Designing an antibody Fv against dihydroneopterin aldolase

The starting design was an antibody Fv, the paired variable domains of a heavy chain (HC) and a light chain (LC), and it had no reliably defined seat on its target, the folate-pathway enzyme dihydroneopterin aldolase. Every structure and binding outcome here was predicted by computation rather than measured.

The target sequence was: MSLDRIILRGMQFYGFHGVNPEERRLGQPFIVDLEAELDLATAGESDRLQDTVSYTHLYRVVKTVVEGEPRNLLENAASAIARGVFDQHPAVQAVRVRVQKPRPPIRGSVVEAAEVDIYRTRDDWRQFGSTVVTS

The starting design was: VH: QVQLQQSGPRLVRPSQTLSLTCAISGDSISKSRVEWSWIRQSPSRGLEWLGRTFYSWQWRNDYAVSVKSRITVNPDTSRNQFTLQLNSVTPEDTALYYCARTYFSEDDSLDEYWGQGTLVTVSS VL: QSALTQPASVSGSPGQSITISCTGTSSLMRSPGYLTWYQQHPDKAPKVLLYYANKRPSGVSSRFSGSKSGNTASLTISGLQAEDQADYHCSSREGSKGLVFGGGTKLTVL

Predicted starting complex, target first:
């Protein structure tokens, strides 16, 4: 089975996700990577937009979640992105979502970023429950 | 101790721009974990948040939807103050205008101060 | 129209307890971290009474307490005193759209 990918890297947003008062009131930037796995052979042959998944539509799924209602956990935001992709794009077989807080407000620390990295297949989605953590 | 001193005209003609200044003493406008806000109050509309400015990675603004097309809030770091500009005013913009500083400590404690208020009348 | 609904007025006698409600949409009431109560005496700026739904700033009497259940927050004033006569406002945040105030509640102490 061939697993072609559509990849959106470095999508930047401003959001209010988190549990800390600073995060809830002032917000912060978030960086998202999305890899959608699907078969691109038909679109590669036909050269028709309707035979693939639009980069613009994938971006919109991510934007809607990250700029939408505040969530407590990055894990929840990442899962919501995966859910949105599966719900709106039936051709997508699997998705990898990375959601990053650059320079997170971790008291007394100097870290470059805090990040969750999840991978979900459509079968995982139906079962609901498994989160793959790769730090 | 932090003090907020408001200044600006008290009478503005319709269609003109309302400009108010909030000068900060006892604190820096560049202090982290602070939001600098404008709020107004009128008998017909009650308390109405207009917008804020704050520093998070860069200077940022949030504005109330009702005034978003007409409002600007600007920090002025050199003078340690922030301003409100509200364009194209009508008599419905007549209100008591407040500036406010809201600080959130690392321990989730809140410290909030309001200026003295400036009554602005929009009338011919 | 405020998306936060408060009763227009409440009254009580000295020594009694009273409760002022603040009801909003699920998005406004989802996090207690946004919910703030203000007290405002005549000709004065509002003063924070409670933040994070139930936390008191330094200097605020323990007679003031707060709670939230579902989409309704409550401010309770116990041992009512004459100086508690004032307007009370709740507020919460709609994400990046900003802060919303309730319509306010006038408390009369009889």
């Amino acid at each position: 089975m061939s697993l072609d990918r559509i990849i959106l890297r470095g999508m930047q947003f401003y959001g209010f996700h988190g549990v800390n008062p600073e995060e809830r009131r002032l917000g912060q930037p978030f960086i998202v990577d999305l890899e959608a796995e699907l078969d691109l052979a038909t679109a590669g042959e036909s050269d028709r937009l309707q035979d693939t998944v639009s980069y613009t539509h994938l971006y919109r799924v991510v934007k809607t979640v990250v700029e939408g209602e505040p969530r407590n956990l990055l894990e929840n935001a990442a899962s919501a992105i995966a859910r949105g992709v599966f719900d709106q794009h039936p051709a997508v077989q699997a998705v990898r979502v990375r959601v990053q807080k650059p320079r997170p407000p971790i008291r007394g620390s100097v870290v470059e970023a805090a990040e969750v990295d999840i991978y979900r297949t459509r079968d995982d989605w139906r079962q609901f429950g498994s989160t793959v953590v790769t730090s | 101790q932090v003090q907020l001193q408001q200044s600006g005209p008290r009478l503005v003609r319709p269609s003109q721009t309302l400009s108010l200044t909030c000068a900060i003493s006892g604190d820096s406008i560049s202090k982290s974990r602070v939001e600098w806000s404008w709020i107004r109050q009128s008998p017909s509309r009650g308390l109405e948040w207009l917008g804020r400015t704050f520093y998070s990675w860069q200077w940022r603004n949030d504005y109330a939807v009702s005034v978003k097309s007409r409002i600007t809030v600007n920090p002025d770091t050199s003078r340690n103050q922030f301003t409100l500009q509200l364009n194209s005013v009508t008599p419905e913009d007549t209100a008591l205008y407040y500036c406010a500083r809201t600080y959130f400590s690392e321990d989730d404690s809140l410290d909030e101060y309001w200026g003295q208020g400036t009554l602005v009348t929009v009338s011919s | 129209q405020s998306a936060l609904t408060q009763p227009a007025s409440v009254s009580g006698s000295p020594g009694q307890s009273i409760t002022i409600s603040c009801t909003g949409t699920s998005s406004l009431m989802r996090s207690p971290g946004y919910l703030t109560w203000y007290q405002q005496h005549p000709d004065k700026a509002p003063k924070v009474l409670l933040y994070y739904a139930n936390k008191r700033p330094s200097g605020v009497s323990s007679r003031f307490s707060g709670s939230k259940s579902g989409n309704t927050a409550s401010l309770t004033i116990s041992g009512l005193q004459a100086e508690d006569q004032a307007d009370y406002h709740c507020s919460s945040r709609e994400g990046s759209k900003g802060l919303v105030f309730g319509g306010g509640t006038k408390l009369t102490v009889l």

Numbering runs sequentially along each chain, not by an antibody scheme. Binder residues carry HC or LC, and the others belong to the target. Each mutant was made from, and compared with, the best design so far, called the working design.

1. With LC glycine 33 changed to tyrosine, the predicted interaction gained strength over the starting design. The Fv now had a defined pose, in which this CDR-L1 tyrosine hydrogen-bonded to the backbone of target Val19 and lay against Val19, Pro21 and Arg24. Glycine has no side chain to offer, so a ring with a polar tip plausibly gave the loop an anchor. This mutant became the working design.

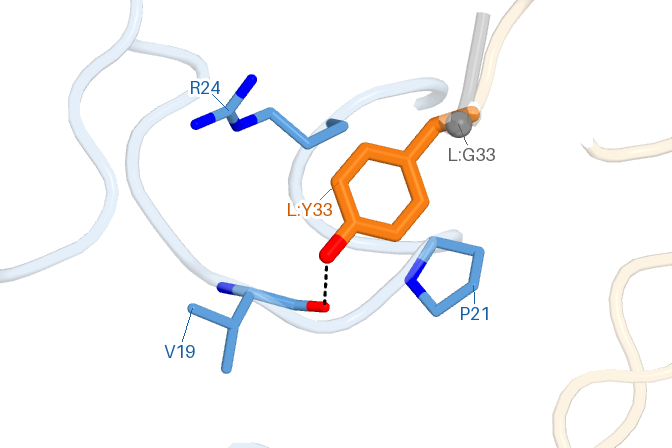
LC glycine 33 to tyrosine is shown with target Val19, Pro21 and Arg24, the old side chain in gray, the new in orange and the target residues in blue. These views use one predicted model apiece and draw its polar contacts as dashes; the description keeps to bonds found in a majority of the models.

2. The thing to know about HC glutamate 35 to asparagine, HC arginine 60 to leucine, and LC tyrosines 34 and 52 to tryptophan is that together they greatly weakened the predicted interaction. HC Glu35 had formed a salt bridge with target Arg25, and HC Arg60 had rested on Tyr14. LC Tyr34 had touched Arg24 and Arg25 and hydrogen-bonded to the Arg24 backbone, while LC Tyr52 had met Pro21. The mutant could not be placed reliably, so lost charge pairing and added bulk were only possible causes.

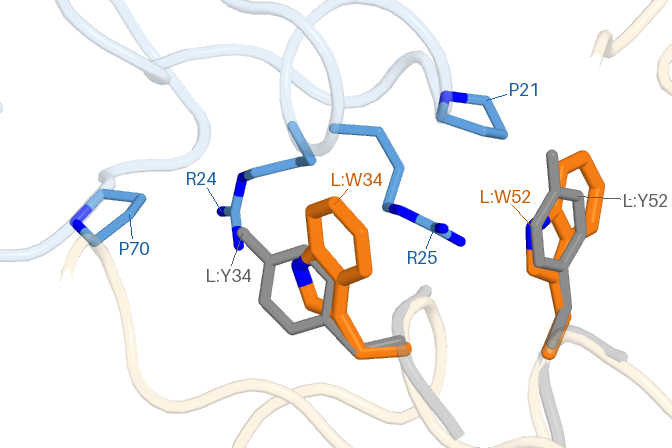
LC tyrosines 34 and 52 to tryptophan are overlaid on the earlier pose beside target Pro21, Arg24, Arg25 and Pro70.

3. The complex carrying HC arginine 52 to tyrosine, HC phenylalanine 54 to isoleucine and HC arginine 60 to phenylalanine was predicted to bind far less tightly than the working design. In CDR-H2, HC Arg52 had hydrogen-bonded to the backbone of target Arg25, HC Phe54 had leaned on Leu26, and HC Arg60 on Tyr14. No convincing pose survived their joint replacement, and the blame could not be divided among them.

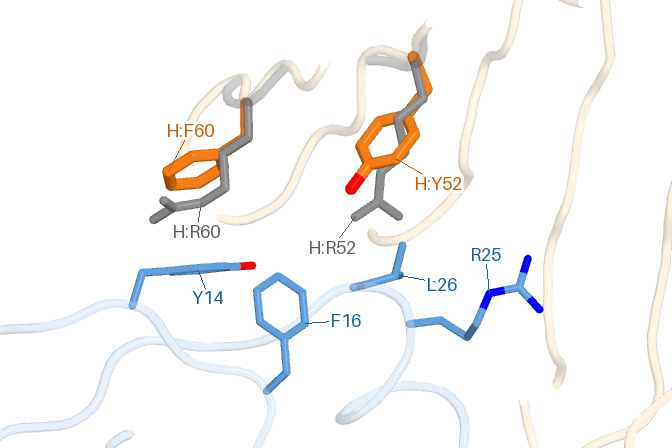
HC arginine 60 to phenylalanine and HC arginine 52 to tyrosine are overlaid on the earlier pose beside target Tyr14, Phe16, Arg25 and Leu26.

4. Here's what HC arginine 33 to aspartate, HC threonine 102 to tyrosine, HC phenylalanine 104 to tyrosine and HC glutamate 106 to histidine did: they sharply lowered predicted affinity. HC Arg33, in CDR-H1, had made a salt bridge with target Glu22. In CDR-H3, HC Phe104 had pressed against Arg25 and Leu26, while HC Thr102 and HC Glu106 had only grazed Arg25 and Arg107, respectively. An aspartate facing Glu22 could have turned attraction into repulsion, but with four mutations and an uncertain pose, that remained a guess.

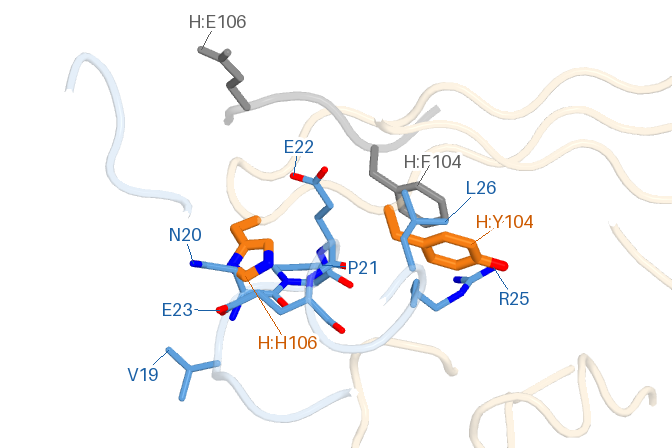
HC phenylalanine 104 to tyrosine and HC glutamate 106 to histidine are overlaid on the earlier pose beside target Val19 through Glu23, Arg25 and Leu26.

5. With LC tyrosine 52 changed to asparagine, the modelled interaction kept about the strength of the working design. The CDR-L2 ring had rested on target Pro21, which the smaller asparagine scarcely reached. HC Phe104 picked up contact with Pro21, perhaps compensating. Other losses included the salt bridge from HC Glu35 to Arg25 and the hydrogen bond from LC Tyr33 to Val19, suggesting that neither was essential. The mutation was not kept.

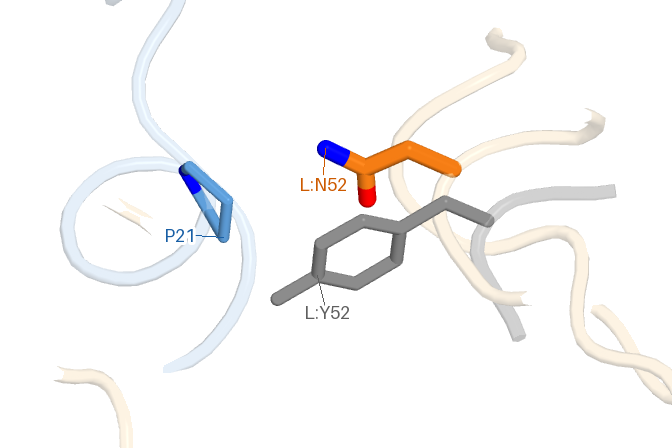
LC tyrosine 52 to asparagine is shown with target Pro21.

6. The point about HC arginine 60 to methionine, LC tyrosine 33 to tryptophan and LC tyrosine 34 to methionine is that they weakened the predicted interaction. HC Arg60 had contacted target Tyr14, and the two tyrosines had hydrogen-bonded to the target backbone at Val19 and Arg24. Methionine cannot donate such a bond from its side chain, which may have mattered, but there was no dependable pose to check.

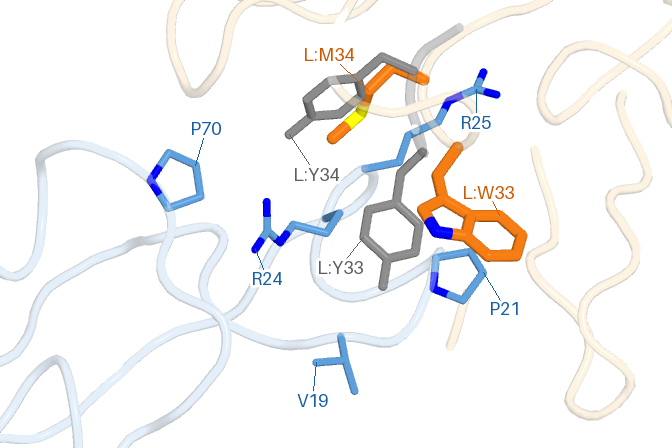
LC tyrosine 33 to tryptophan and LC tyrosine 34 to methionine are shown with target Val19, Pro21, Arg24, Arg25 and Pro70.

7. The complex carrying HC phenylalanine 54 to proline, HC serine 56 to aspartate and LC tyrosine 52 to phenylalanine was computed to bind far less tightly than the working design. HC Phe54 had covered target Leu26, HC Ser56 had hydrogen-bonded to Tyr14, and LC Tyr52 had touched Pro21. The mutant found no clear placement. Proline removes the aromatic surface and restricts the backbone, so it may have disturbed CDR-H2, though it was never tested alone.

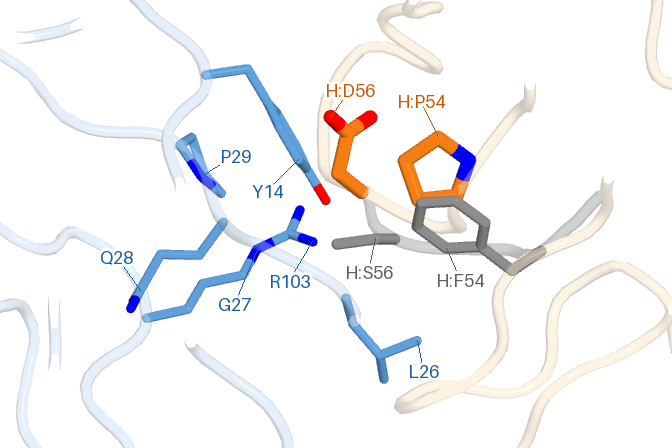
HC serine 56 to aspartate and HC phenylalanine 54 to proline are shown with target Tyr14, Leu26 through Pro29, and Arg103.

8. Here's what HC valine 34 to methionine, LC arginine 30 to tyrosine, LC tyrosine 33 to tryptophan and LC tyrosine 34 to aspartate did: they left predicted affinity about unchanged. LC Tyr30 traded a salt bridge with target Glu69 for a hydrogen bond and packing with Asn72. LC Trp33 kept the Val19 backbone bond but packed only against Pro21. LC Asp34 replaced the tyrosine's contacts with a salt bridge to Arg24, and HC Met34 lost valine's faint touch on Leu26. Gains and losses apparently cancelled, and the working design stayed.

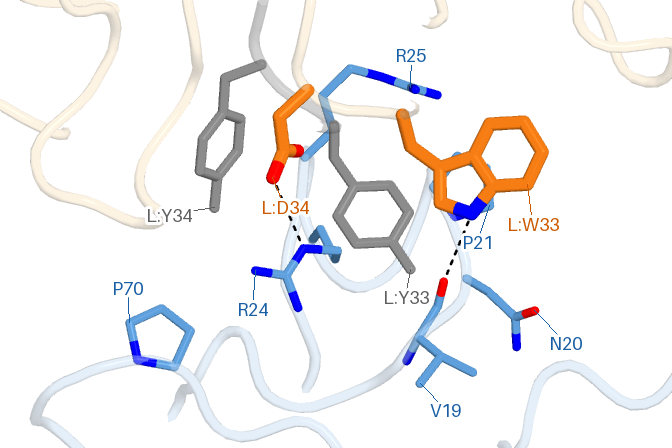
LC tyrosine 33 to tryptophan and LC tyrosine 34 to aspartate are shown with target Val19 through Pro21, Arg24, Arg25 and Pro70.

9. With HC serine 56 changed to threonine, the predicted interaction lost strength against the working design. The serine had nestled against target Tyr14 and hydrogen-bonded to it, whereas the mutant had no trustworthy pose. Threonine keeps the hydroxyl but branches next to the backbone, so its shape may have suited this loop poorly.

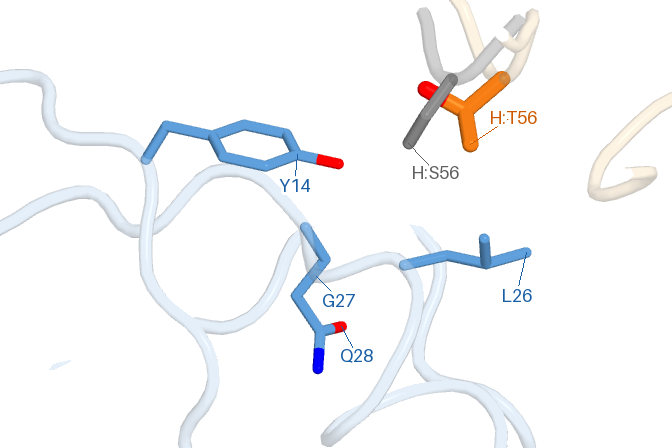
HC serine 56 to threonine is overlaid on the earlier pose beside target Tyr14, Leu26, Gly27 and Gln28.

10. The thing to know about HC phenylalanine 104 to threonine is that it greatly weakened the modelled interaction. The ring had lain across Arg25 and Leu26 on a target helix, and without it the pose became uncertain. A short polar side chain probably could not cover the leucine and the arginine's hydrocarbon stem.

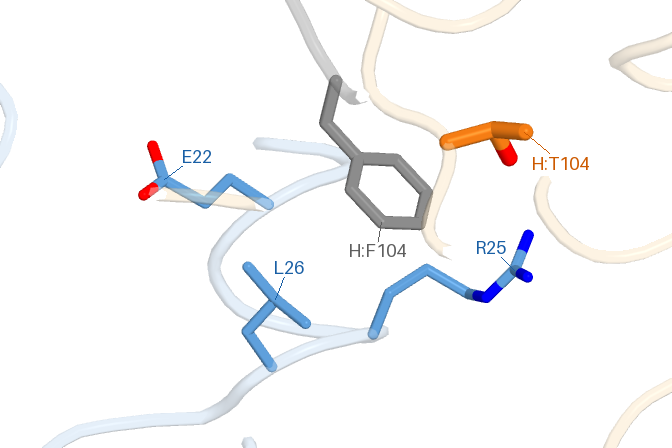
HC phenylalanine 104 to threonine is overlaid on the earlier pose beside target Glu22, Arg25 and Leu26.

11. The complex carrying HC arginine 60 to glutamate was predicted to bind far less tightly than the working design. Arginine had lain against target Tyr14, and the mutant could not be positioned with confidence. An aromatic face generally favors a cation over a carboxylate, which could explain the loss. Leucine, phenylalanine and methionine here had also appeared in mutants that fared worse, although always alongside other mutations.

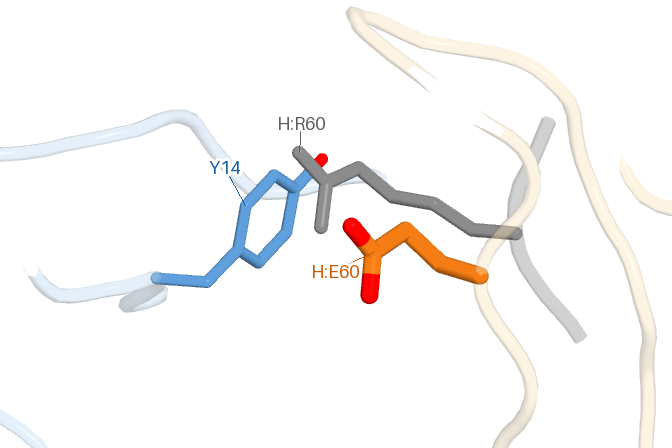
HC arginine 60 to glutamate is shown with target Tyr14.

12. Here's what HC tryptophan 57 to leucine, HC glutamine 58 to isoleucine, HC aspartate 108 to asparagine and LC tyrosine 34 to aspartate did: they raised predicted affinity. HC Leu57 kept contact with target Pro29 but gave up Gln28 and Arg103. HC position 58 made no steady contact before or after, and HC Asn108 still met Pro21. LC Asp34 again paired with Arg24, while LC Ser27 gained a hydrogen bond to Glu69 and LC Arg30 reached Arg71 and the Pro70 backbone. The HC Glu35 salt bridge disappeared, as did LC Tyr33's Val19 hydrogen bond and Arg24 packing. CDR-L1 may have settled better overall, but no single mutation could be credited. All four entered the working design.

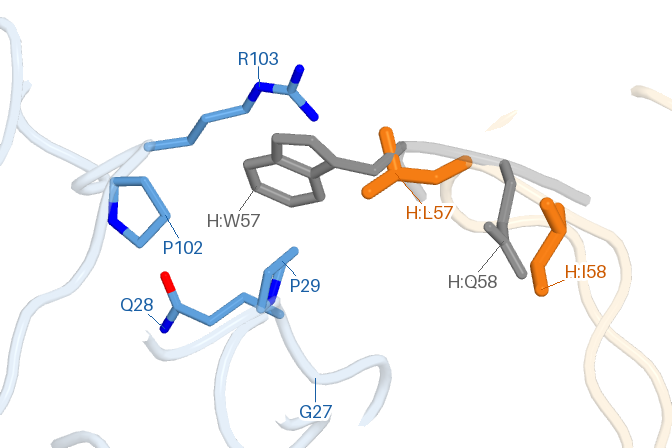
HC tryptophan 57 to leucine and HC glutamine 58 to isoleucine are shown with target Gly27, Gln28, Pro29, Pro102 and Arg103.

13. With HC serine 56 changed to phenylalanine, the computed interaction roughly kept the strength of the working design. A hydrogen bond to target Tyr14 gave way to packing against Leu26. Among other shifts, HC Arg60 gained a hydrogen bond to Tyr14 and HC Leu57 left Pro29. In this background, then, neither small size nor a hydroxyl seemed necessary. Serine was retained.

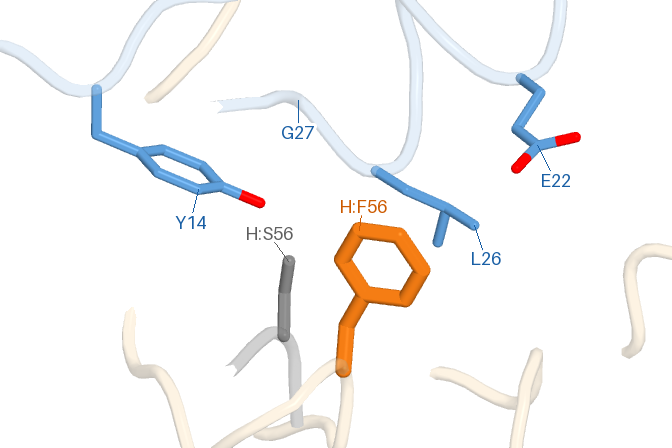
HC serine 56 to phenylalanine is shown with target Tyr14, Glu22, Leu26 and Gly27.

14. The point about HC phenylalanine 54 to tryptophan, HC leucine 57 to arginine and LC arginine 93 to alanine is that they strengthened the predicted interaction. Where phenylalanine had touched only target Leu26, HC Trp54 also reached Tyr14 and Phe16 and hydrogen-bonded to the Leu26 backbone. HC Arg57 stayed against Pro29. In CDR-L3, LC Ala93 kept contact with Arg25 without placing a positive charge beside it. Broader packing and relieved repulsion were both plausible contributors, though neither was isolated. All three mutations were kept.

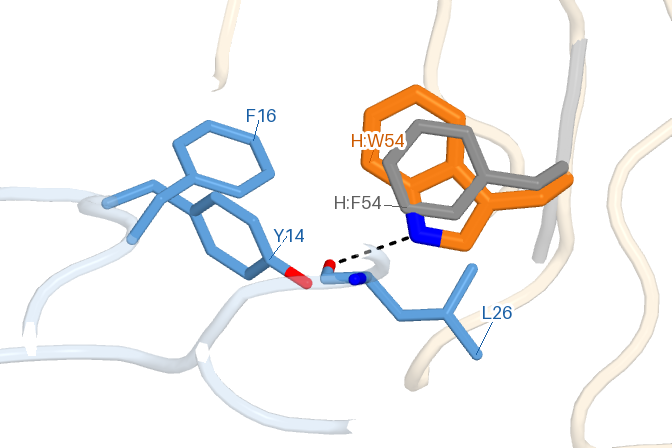
HC phenylalanine 54 to tryptophan is shown with target Tyr14, Phe16 and Leu26.

That mutant was the best overall, predicted to bind far better than the start, with moderate confidence in its modelled interface. It carried LC Tyr33, Asp34 and Ala93, together with HC Trp54, Arg57, Ile58 and Asn108.

Its sequence was: VH: QVQLQQSGPRLVRPSQTLSLTCAISGDSISKSRVEWSWIRQSPSRGLEWLGRTWYSRIWRNDYAVSVKSRITVNPDTSRNQFTLQLNSVTPEDTALYYCARTYFSEDNSLDEYWGQGTLVTVSS VL: QSALTQPASVSGSPGQSITISCTGTSSLMRSPYDLTWYQQHPDKAPKVLLYYANKRPSGVSSRFSGSKSGNTASLTISGLQAEDQADYHCSSAEGSKGLVFGGGTKLTVL

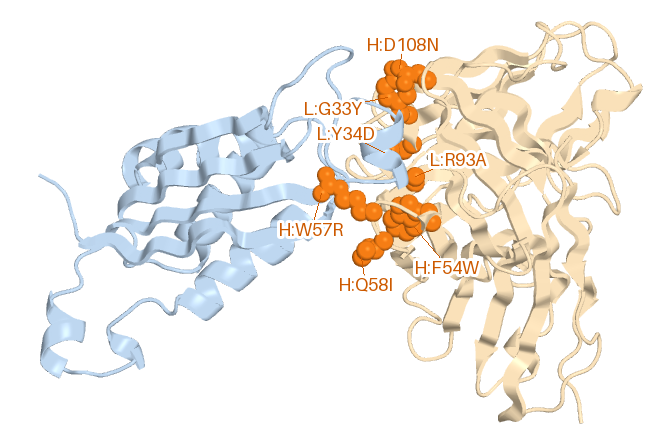
The whole final complex is shown with the target in pale blue, the binder in pale orange and side chains that differ from the start as orange spheres.

So what did this target want? The predictions favored aromatic cover over the target stretch from Val19 to Leu26, with matching charges around it. Single mutations gave the clearest evidence, supporting LC Tyr33 against Val19 and Pro21, HC Phe104 against Arg25 and Leu26, and HC Arg60 against Tyr14. Combined mutations suggested a large aromatic at HC 54, an acid at LC 34 facing Arg24, and a small neutral residue at LC 93. The final model also retained arginines at HC 33 and LC 30 for Glu22 and Glu69, and at HC 52 for the Arg25 backbone.

LC 52 and HC 57 appeared more forgiving, and HC 56 tolerated phenylalanine. The predictions argued against threonine at HC 56 or HC 104, an acid at HC 60 and, less directly, a positive charge crowding target Arg25.